# Minibinder variants against S23 ribosomal protein

The target is bacterial S23 ribosomal protein.

Target sequence: MVKSHKDLKVWEESMLLVKDVYEMTNSFPPDERFTLGQQMRRSAISIPSNIAEGAGRRGNKEWVRFIYISLGSLSELETQIDIAKMLGFIEENKIIIDRVTFIRIMATKLIASLDNSTT

Starting binder sequence: SDEEVAESFKEIAERFAEQGLREEEARQDREFLRENFGIEVPEDLDSPWEAVLEAWDRDPEEMIRQMRRFREEEEERRRR

A model of the two together, with the target as the first chain:
């Protein structure tokens, strides 16, 4: 059996991003935890979830499709982080910027690898 | 900001340059850097990611523009 998506740095980093988002949203004003905070958590969870979903499907083209879905959720989360900063709920966070950048680069590398390896 | 994202890319390149790569991985990374960042990587470098660091030293403003372009092209590919 091929080793799972858990051997991928992109998946590991996306799991850490989920943790970062939960920690960040725990510091929101109480009312915002159930509004913007919930949306951010949902977006963050979707990233590793779709990487894993694609890995479980048949064929590299399906995996690529799900990695693109993950990248869409990453962009949604980036916007939500920008909203949280604009509203004063959080300050600029270099760790999150670094992790988002790493995930985007690694997801794009994975897509390129899957496209080259199928035929 | 674009500058902070580009700085993150430089730090990522430093991490990858420290890692050993198999020949197949190095070949894939050379193509990836050329296609996505416009970086031509000499084949005699121990790590293709050293070329990113050299590009940063040469023209940091160009690297910021390339990282912005990378993000824009990734978004465009998603919509197809």
């Amino acid at each position: 059996m091929v080793k799972s998506h858990k051997d991928l740095k992109v998946w590991e980093e996306s799991m850490l991003l989920v943790k970062d988002v939960y920690e960040m949203t725990n510091s929101f004003p109480p009312d915002e935890r159930f509004t913007l905070g919930q949306q951010m958590r949902r977006s963050a969870i979707s990233i590793p979830s779709n990487i894993a979903e694609g890995a479980g499907r048949r064929g590299n083209k399906e995996w690529v499709r799900f990695i693109y879905i993950s990248l869409g959720s990453l962009s949604e989360l980036e916007t939500q982080i920008d909203i949280a900063k604009m509203l004063g709920f959080i300050e600029e966070n270099k760790i999150i910027i670094d992790r988002v950048t790493f995930i985007r680069i690694m997801a794009t590398k994975l897509i390129a690898s899957l496209d080259n390896s199928t035929t | 900001s674009d500058e902070e994202v580009a700085e993150s890319f430089k730090e990522i390149a430093e991490r990858f340059a420290e890692q050993g790569l198999r020949e197949e991985e190095a070949r894939q990374d050379r193509e990836f850097l050329r296609e996505n960042f416009g970086i031509e990587v000499p084949e005699d470098l121990d790590s293709p990611w050293e070329a990113v660091l050299e590009a940063w030293d040469r023209d940091p403003e160009e690297m910021i523009r390339q990282m912005r372009r990378f993000r824009e092209e990734e978004e465009e590919r998603r919509r197809r």

All structures and outcomes here are computed predictions rather than measurements, and real binding may differ.

## V to R at position 5 and F to L at position 32

What happens when the starting binder takes arginine in helix 1 and leucine in helix 2?

Predicted binding is greatly reduced, and the start remains the running best. Binder V5 grazes target I97 and T101, while binder F32 rests against target I105, T108 and K109. Leucine may cover that patch less well, but the variant has no reliable placement, and this pair cannot separate the mutations' effects.

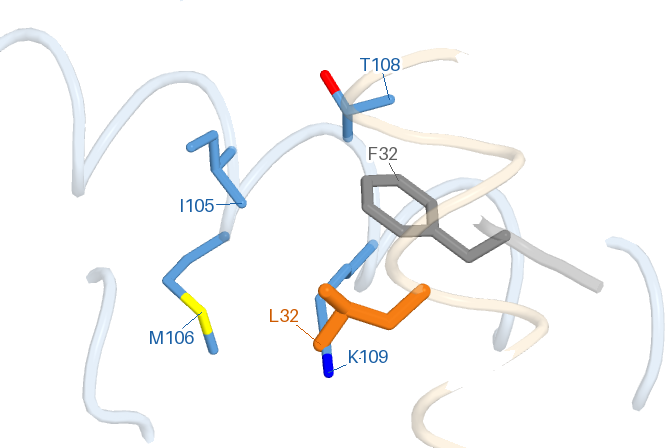
F to L at position 32 is overlaid on the earlier pose, with the old side chain gray, the new one orange and target I105, T108 and K109 blue. These views use one predicted model apiece and draw its polar contacts as dashes; the text follows the consensus of the predictions, so the two can differ.

## R to K at position 78

Can lysine stand in for this arginine in helix 4?

The variant ranks far lower. Binder R78 lies against target Y68, L71 and G72 and hydrogen bonds to S75; with lysine, the binding mode is uncertain. Both are positive, so arginine's reach and flat guanidinium group probably matter more than its charge.

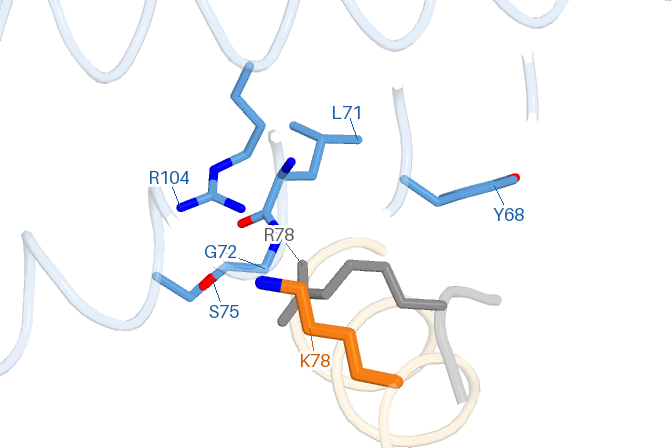
R to K at position 78 is overlaid on the earlier pose beside target Y68, L71, G72 and S75.

## V to R at position 5 and D to L at position 29

How does arginine in helix 1 fare alongside a leucine that replaces an acid in helix 2?

This pair is predicted to bind much more weakly, with no dependable pose. Leucine cannot keep the salt bridge from binder D29 to target K109, though the mutation at position 5 could also account for the drop.

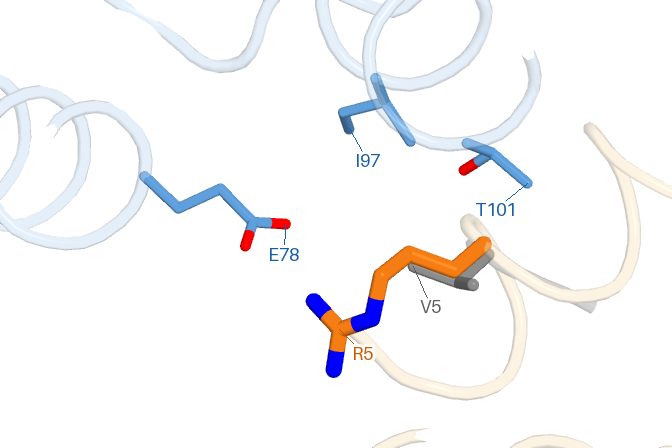
V to R at position 5 is overlaid on the earlier pose near target E78, I97 and T101.

## F to E at position 32

What follows when an acid replaces this aromatic ring in helix 2?

Predicted binding is sharply reduced, and no clear complex emerges. Glutamate could in principle pair with target K109, but the patch formed with I105 and T108 seems to need phenylalanine's broad nonpolar face.

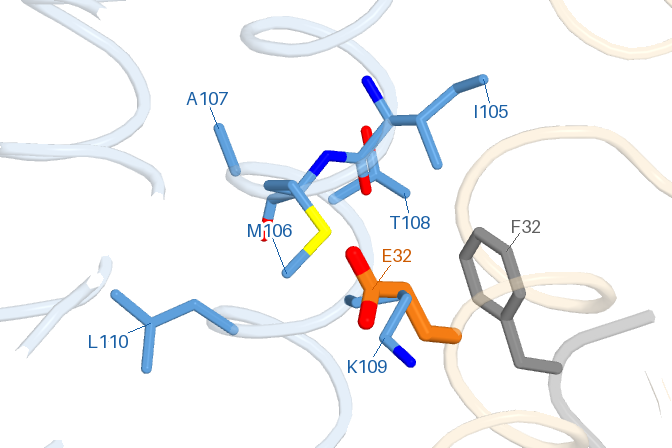
F to E at position 32 is overlaid on the earlier pose beside target I105, T108 and K109.

## R to I at position 77

Does isoleucine suit this site near the end of helix 4?

It ranks lower. Binder R77 leans on target Y68, whereas the isoleucine variant cannot be placed with confidence. A short, branched side chain may be less able to lie along the tyrosine ring.

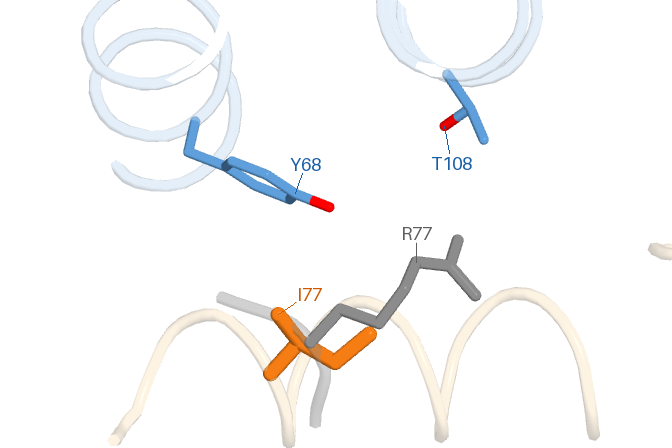
R to I at position 77 appears with target Y68 and T108.

## R to D at position 15 and F to R at position 70

What comes of reversing a charge in helix 1 while adding one in helix 4?

Predicted binding is greatly reduced, leaving the new contacts uncertain. In the running best, binder R15 touches target F102, and binder F70 sits against target R104, I105 and T108. Arginine at 70 may repel R104, and aspartate offers F102 little surface, but neither effect is isolated.

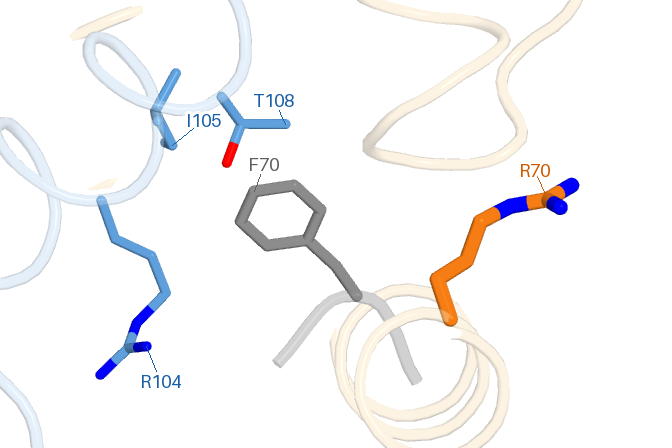
F to R at position 70 is overlaid on the earlier pose beside target R104, I105 and T108.

## V to R at position 5

What does this helix 1 mutation do alone?

It ranks far lower, with no trustworthy pose. Valine's faint contacts with target I97 and T101 hardly explain so large a drop. Since this mutation is damaging by itself here, the earlier pairs say little about leucine at position 29 or 32.

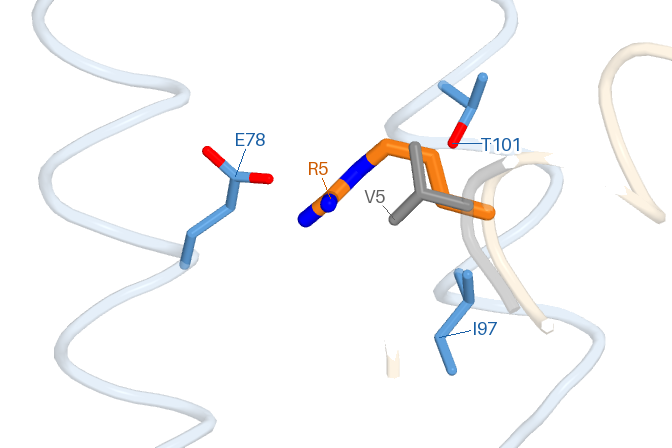
V to R at position 5 is superimposed on the earlier pose with target E78, I97 and T101.

## E to R at position 11

How does the binder respond to this charge reversal in helix 1?

Predicted binding is greatly improved, and the variant becomes the running best. Binder E11 forms a salt bridge with target K94 but sits near the like charge of D98. Arginine instead bridges to D98 and lies against both residues, despite K94's positive charge. Hydrogen bonds also appear from binder S8 to target T101 and from binder R77 to target Y68. Complementing D98 seems more valuable than complementing K94.

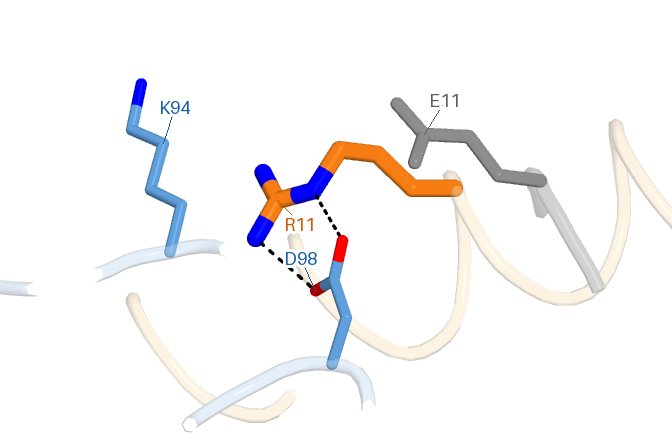
E to R at position 11 appears with target K94 and D98.

## S to Y at position 8 and W to M at position 49

With R11 carried forward, what do these mutations in helices 1 and 3 bring?

The variant is predicted to bind far more weakly and has no settled position. Binder S8 hydrogen bonds to target D98 and T101, while binder W49 only brushes target I105. Tyrosine may be too bulky for serine's place, although losing tryptophan could also disturb the binder's fold.

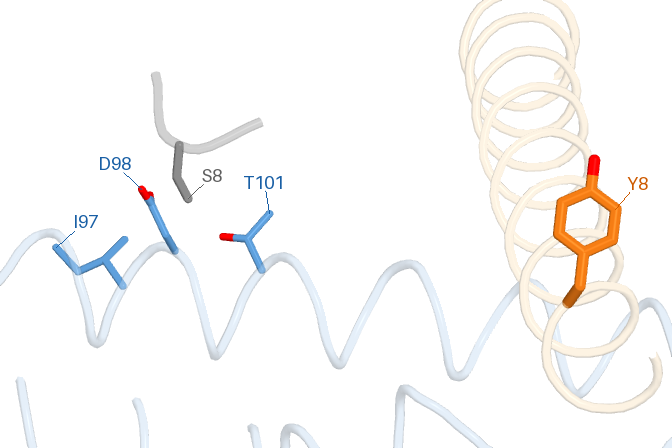
S to Y at position 8 is overlaid on the earlier pose beside target I97, D98 and T101.

## V to R at position 5, with R11 present

How does this mutation fare once helix 1 carries R11?

Again, predicted binding is greatly reduced. Binder V5 merely skims target T101, and the arginine variant yields no reliable contacts to explain the loss.

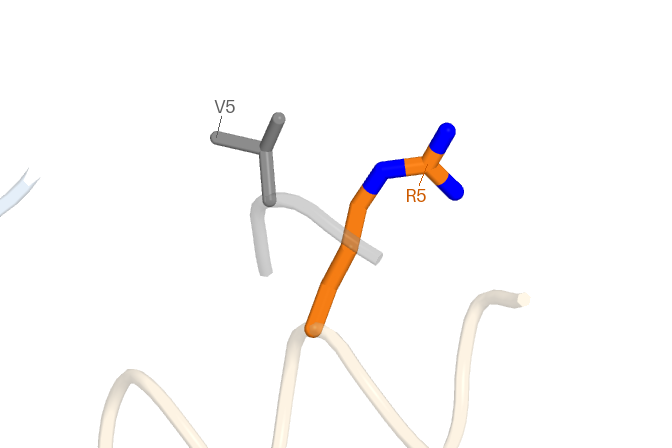
V to R at position 5 is shown with no target residue close enough to draw.

## R to Y at position 11 and R to K at position 77

Can tyrosine and lysine replace these arginines in helices 1 and 4?

The pair ranks lower than the running best. Binder Y11 still touches target D98 but has no salt bridge, and binder K77 still meets target Y68 but has no hydrogen bond. Either loss may contribute, and new contacts such as binder W49 against target K109 apparently do not compensate.

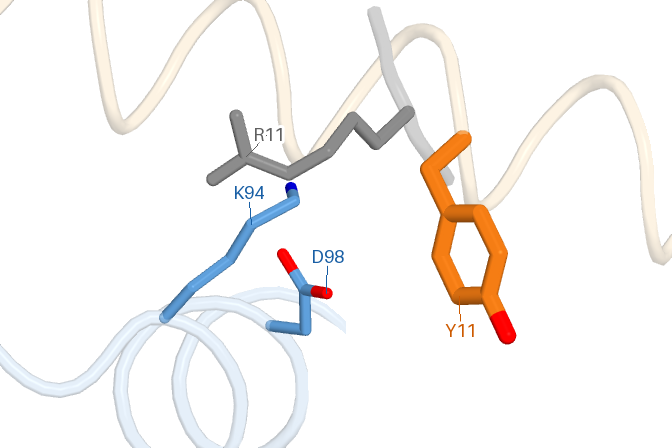
R to Y at position 11 appears with target K94 and D98.

## F to I at position 9

What if this helix 1 residue stays nonpolar but trades its ring for a branched chain?

Much weaker binding is predicted, with no convincing pose. Binder F9 rests on target I105, and isoleucine probably lacks the reach or shape to fill the same space.

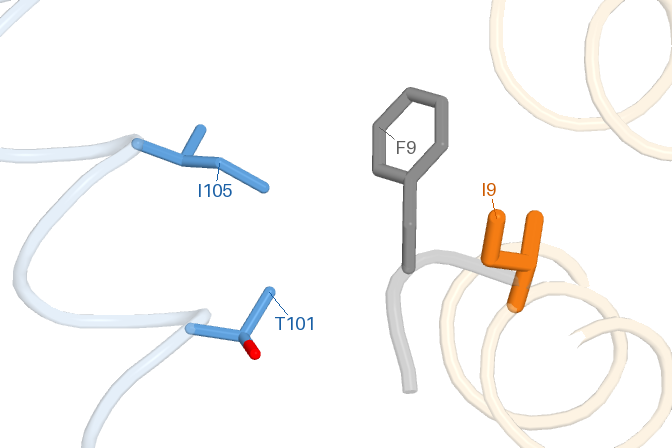
F to I at position 9 is overlaid on the earlier pose near target T101 and I105.

## R to T at position 22

What effect does threonine have in the loop after helix 1?

Predicted binding is improved, so T22 joins R11 in the running best. Neither arginine nor threonine makes a lasting contact with the target here, so the contacts do not explain the gain.

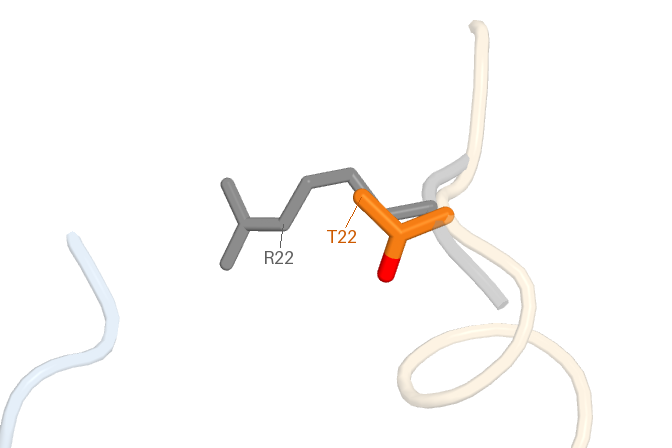
R to T at position 22 is shown with no target residue near enough to draw.

## F to L at position 70

Is leucine a substitute for this ring in helix 4?

The variant ranks far lower. Binder F70 covers target R104, I105 and T108, whereas leucine only just reaches T108. Binder R78 also loses its contact with target L71 and its hydrogen bond to S75, suggesting that the ring helps seat the helix.

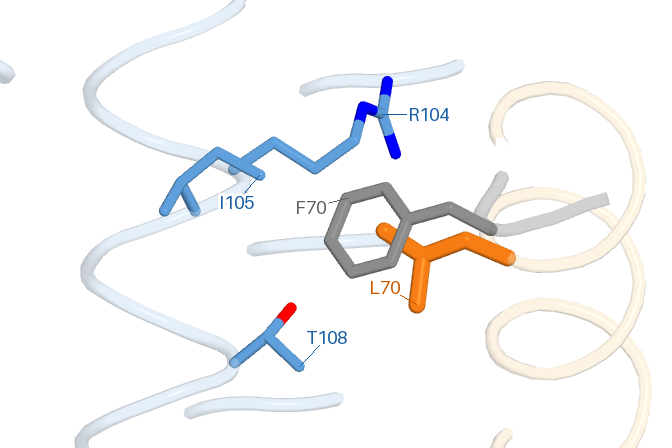
F to L at position 70 appears with target R104, I105 and T108.

## S to A at position 8 and R to Y at position 78

How do alanine in helix 1 and tyrosine in helix 4 perform together?

Predicted binding is strongly reduced. Binder A8 fits against target I97, D98 and T101 but cannot make serine's hydrogen bonds. Binder Y78 keeps target Y68 and G72 and adds I69, while giving up L71 and the bond to S75. Lost polar contacts or altered fit at either site could be responsible.

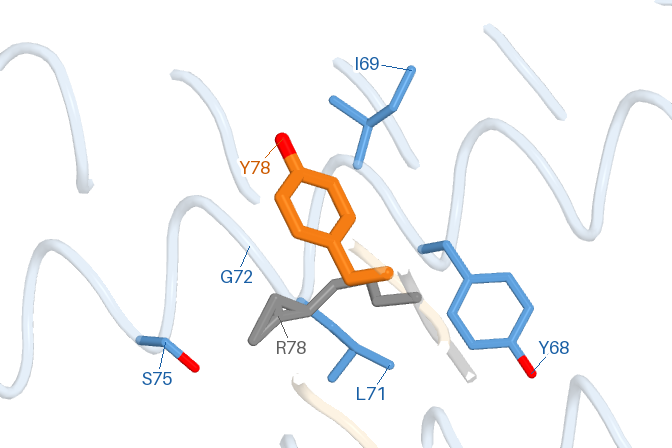
R to Y at position 78 appears with target Y68, I69, L71, G72 and S75.

## F to L at position 16 and E to R at position 25

What results from leucine in helix 1 and a charge reversal in helix 2?

This variant ranks far lower, and its placement is unclear. Binder F16 nestles against target F102 and M106, while binder E25 scarcely meets target H5. Reduced nonpolar coverage is a plausible cause, but the charge reversal cannot be excluded.

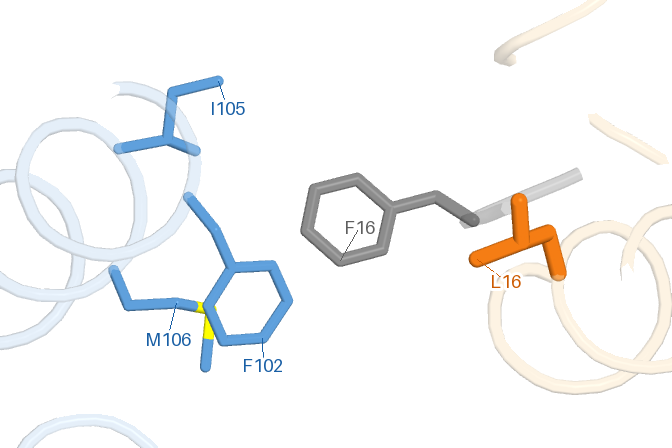
F to L at position 16 is overlaid on the earlier pose beside target F102, I105 and M106.

## V to R at position 5 and E to A at position 76

With R11 and T22 in place, what does arginine in helix 1 do alongside alanine in helix 4?

The variant is predicted to bind more tightly, and both mutations enter the running best. Where valine only grazes target T101, binder R5 forms salt bridges with target E78 and D82. Binder position 76 has no consistent target contact before or after. Some contacts disappear, including binder F70 with target I105 and the bond from binder R78 to target S75.

The new bridges plausibly help, yet every earlier variant with R5 ranks far lower. Its value therefore seems to depend on T22, A76 or both, for reasons the contacts do not reveal.

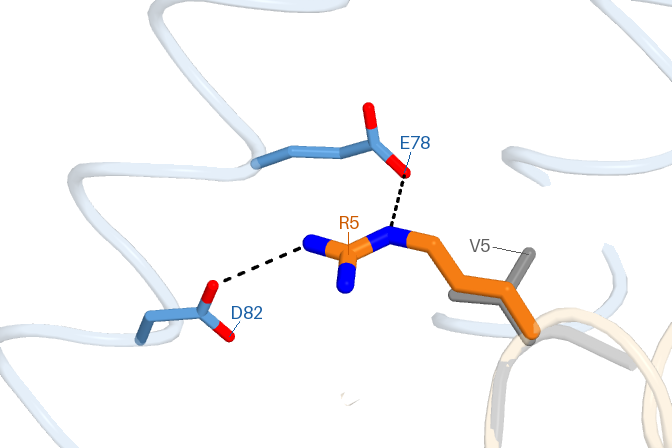
V to R at position 5 appears with target E78 and D82.

## F to M at position 9 and R to L at position 78

How do methionine in helix 1 and leucine in helix 4 compare with the running best?

Predicted binding is greatly reduced. Binder M9 still touches target I105, and binder L78 keeps target Y68 and G72 but loses L71. Both replacements are smaller and may fit less fully, though their effects cannot be separated.

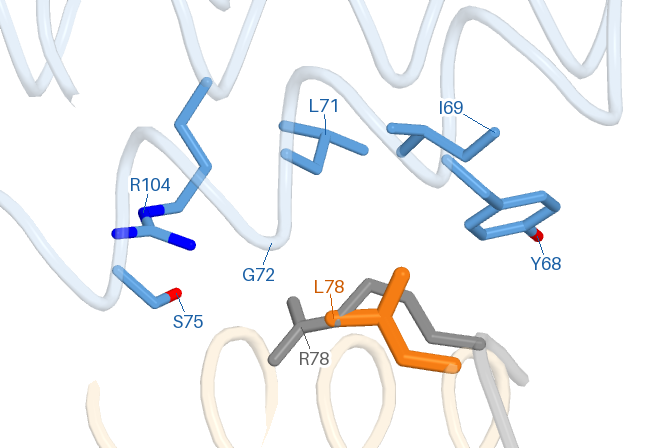
R to L at position 78 appears with target Y68, L71, G72 and R104.

## What this target wants from a binder

The best design overall ranks far higher than the start and has a confidently predicted interface. It carries V to R at position 5, E to R at position 11, R to T at position 22 and E to A at position 76.

Final binder sequence: SDEERAESFKRIAERFAEQGLTEEEARQDREFLRENFGIEVPEDLDSPWEAVLEAWDRDPEEMIRQMRRFREEEEARRRR

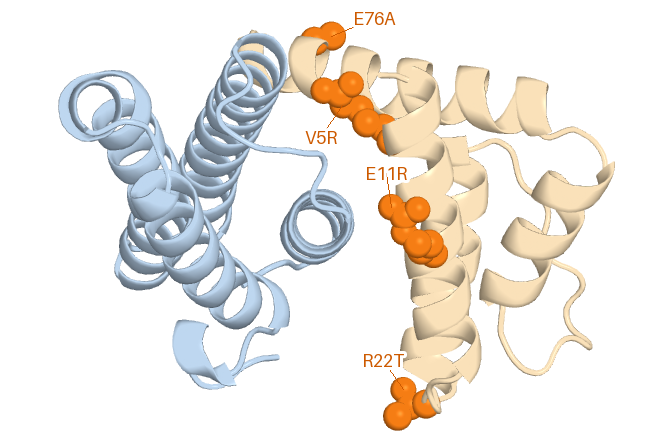
The final complex shows the target in pale blue and the binder in pale orange, with side chains that differ from the start as orange spheres.

The predictions favor phenylalanine at binder positions 9, 32 and 70, covering the target helix around R104, I105 and T108. Binder F16 against target F102 and M106 also appears useful, though that evidence comes from paired mutations.

Among polar residues, they favor arginine at binder position 11 to pair with target D98, and at 77 and 78 to lie along target Y68. Less firmly, they support a small hydrogen-bonding serine at binder position 8. The acid at 29 keeps its bridge to target K109 but is never tested alone. Arginine at 5, reaching target E78 and D82, is favored only in the design that also has T22 and A76.

The predictions argue against shrinking or charging the aromatic side chains, placing an acid beside target D98, and assuming that lysine can replace arginine simply because the charge matches.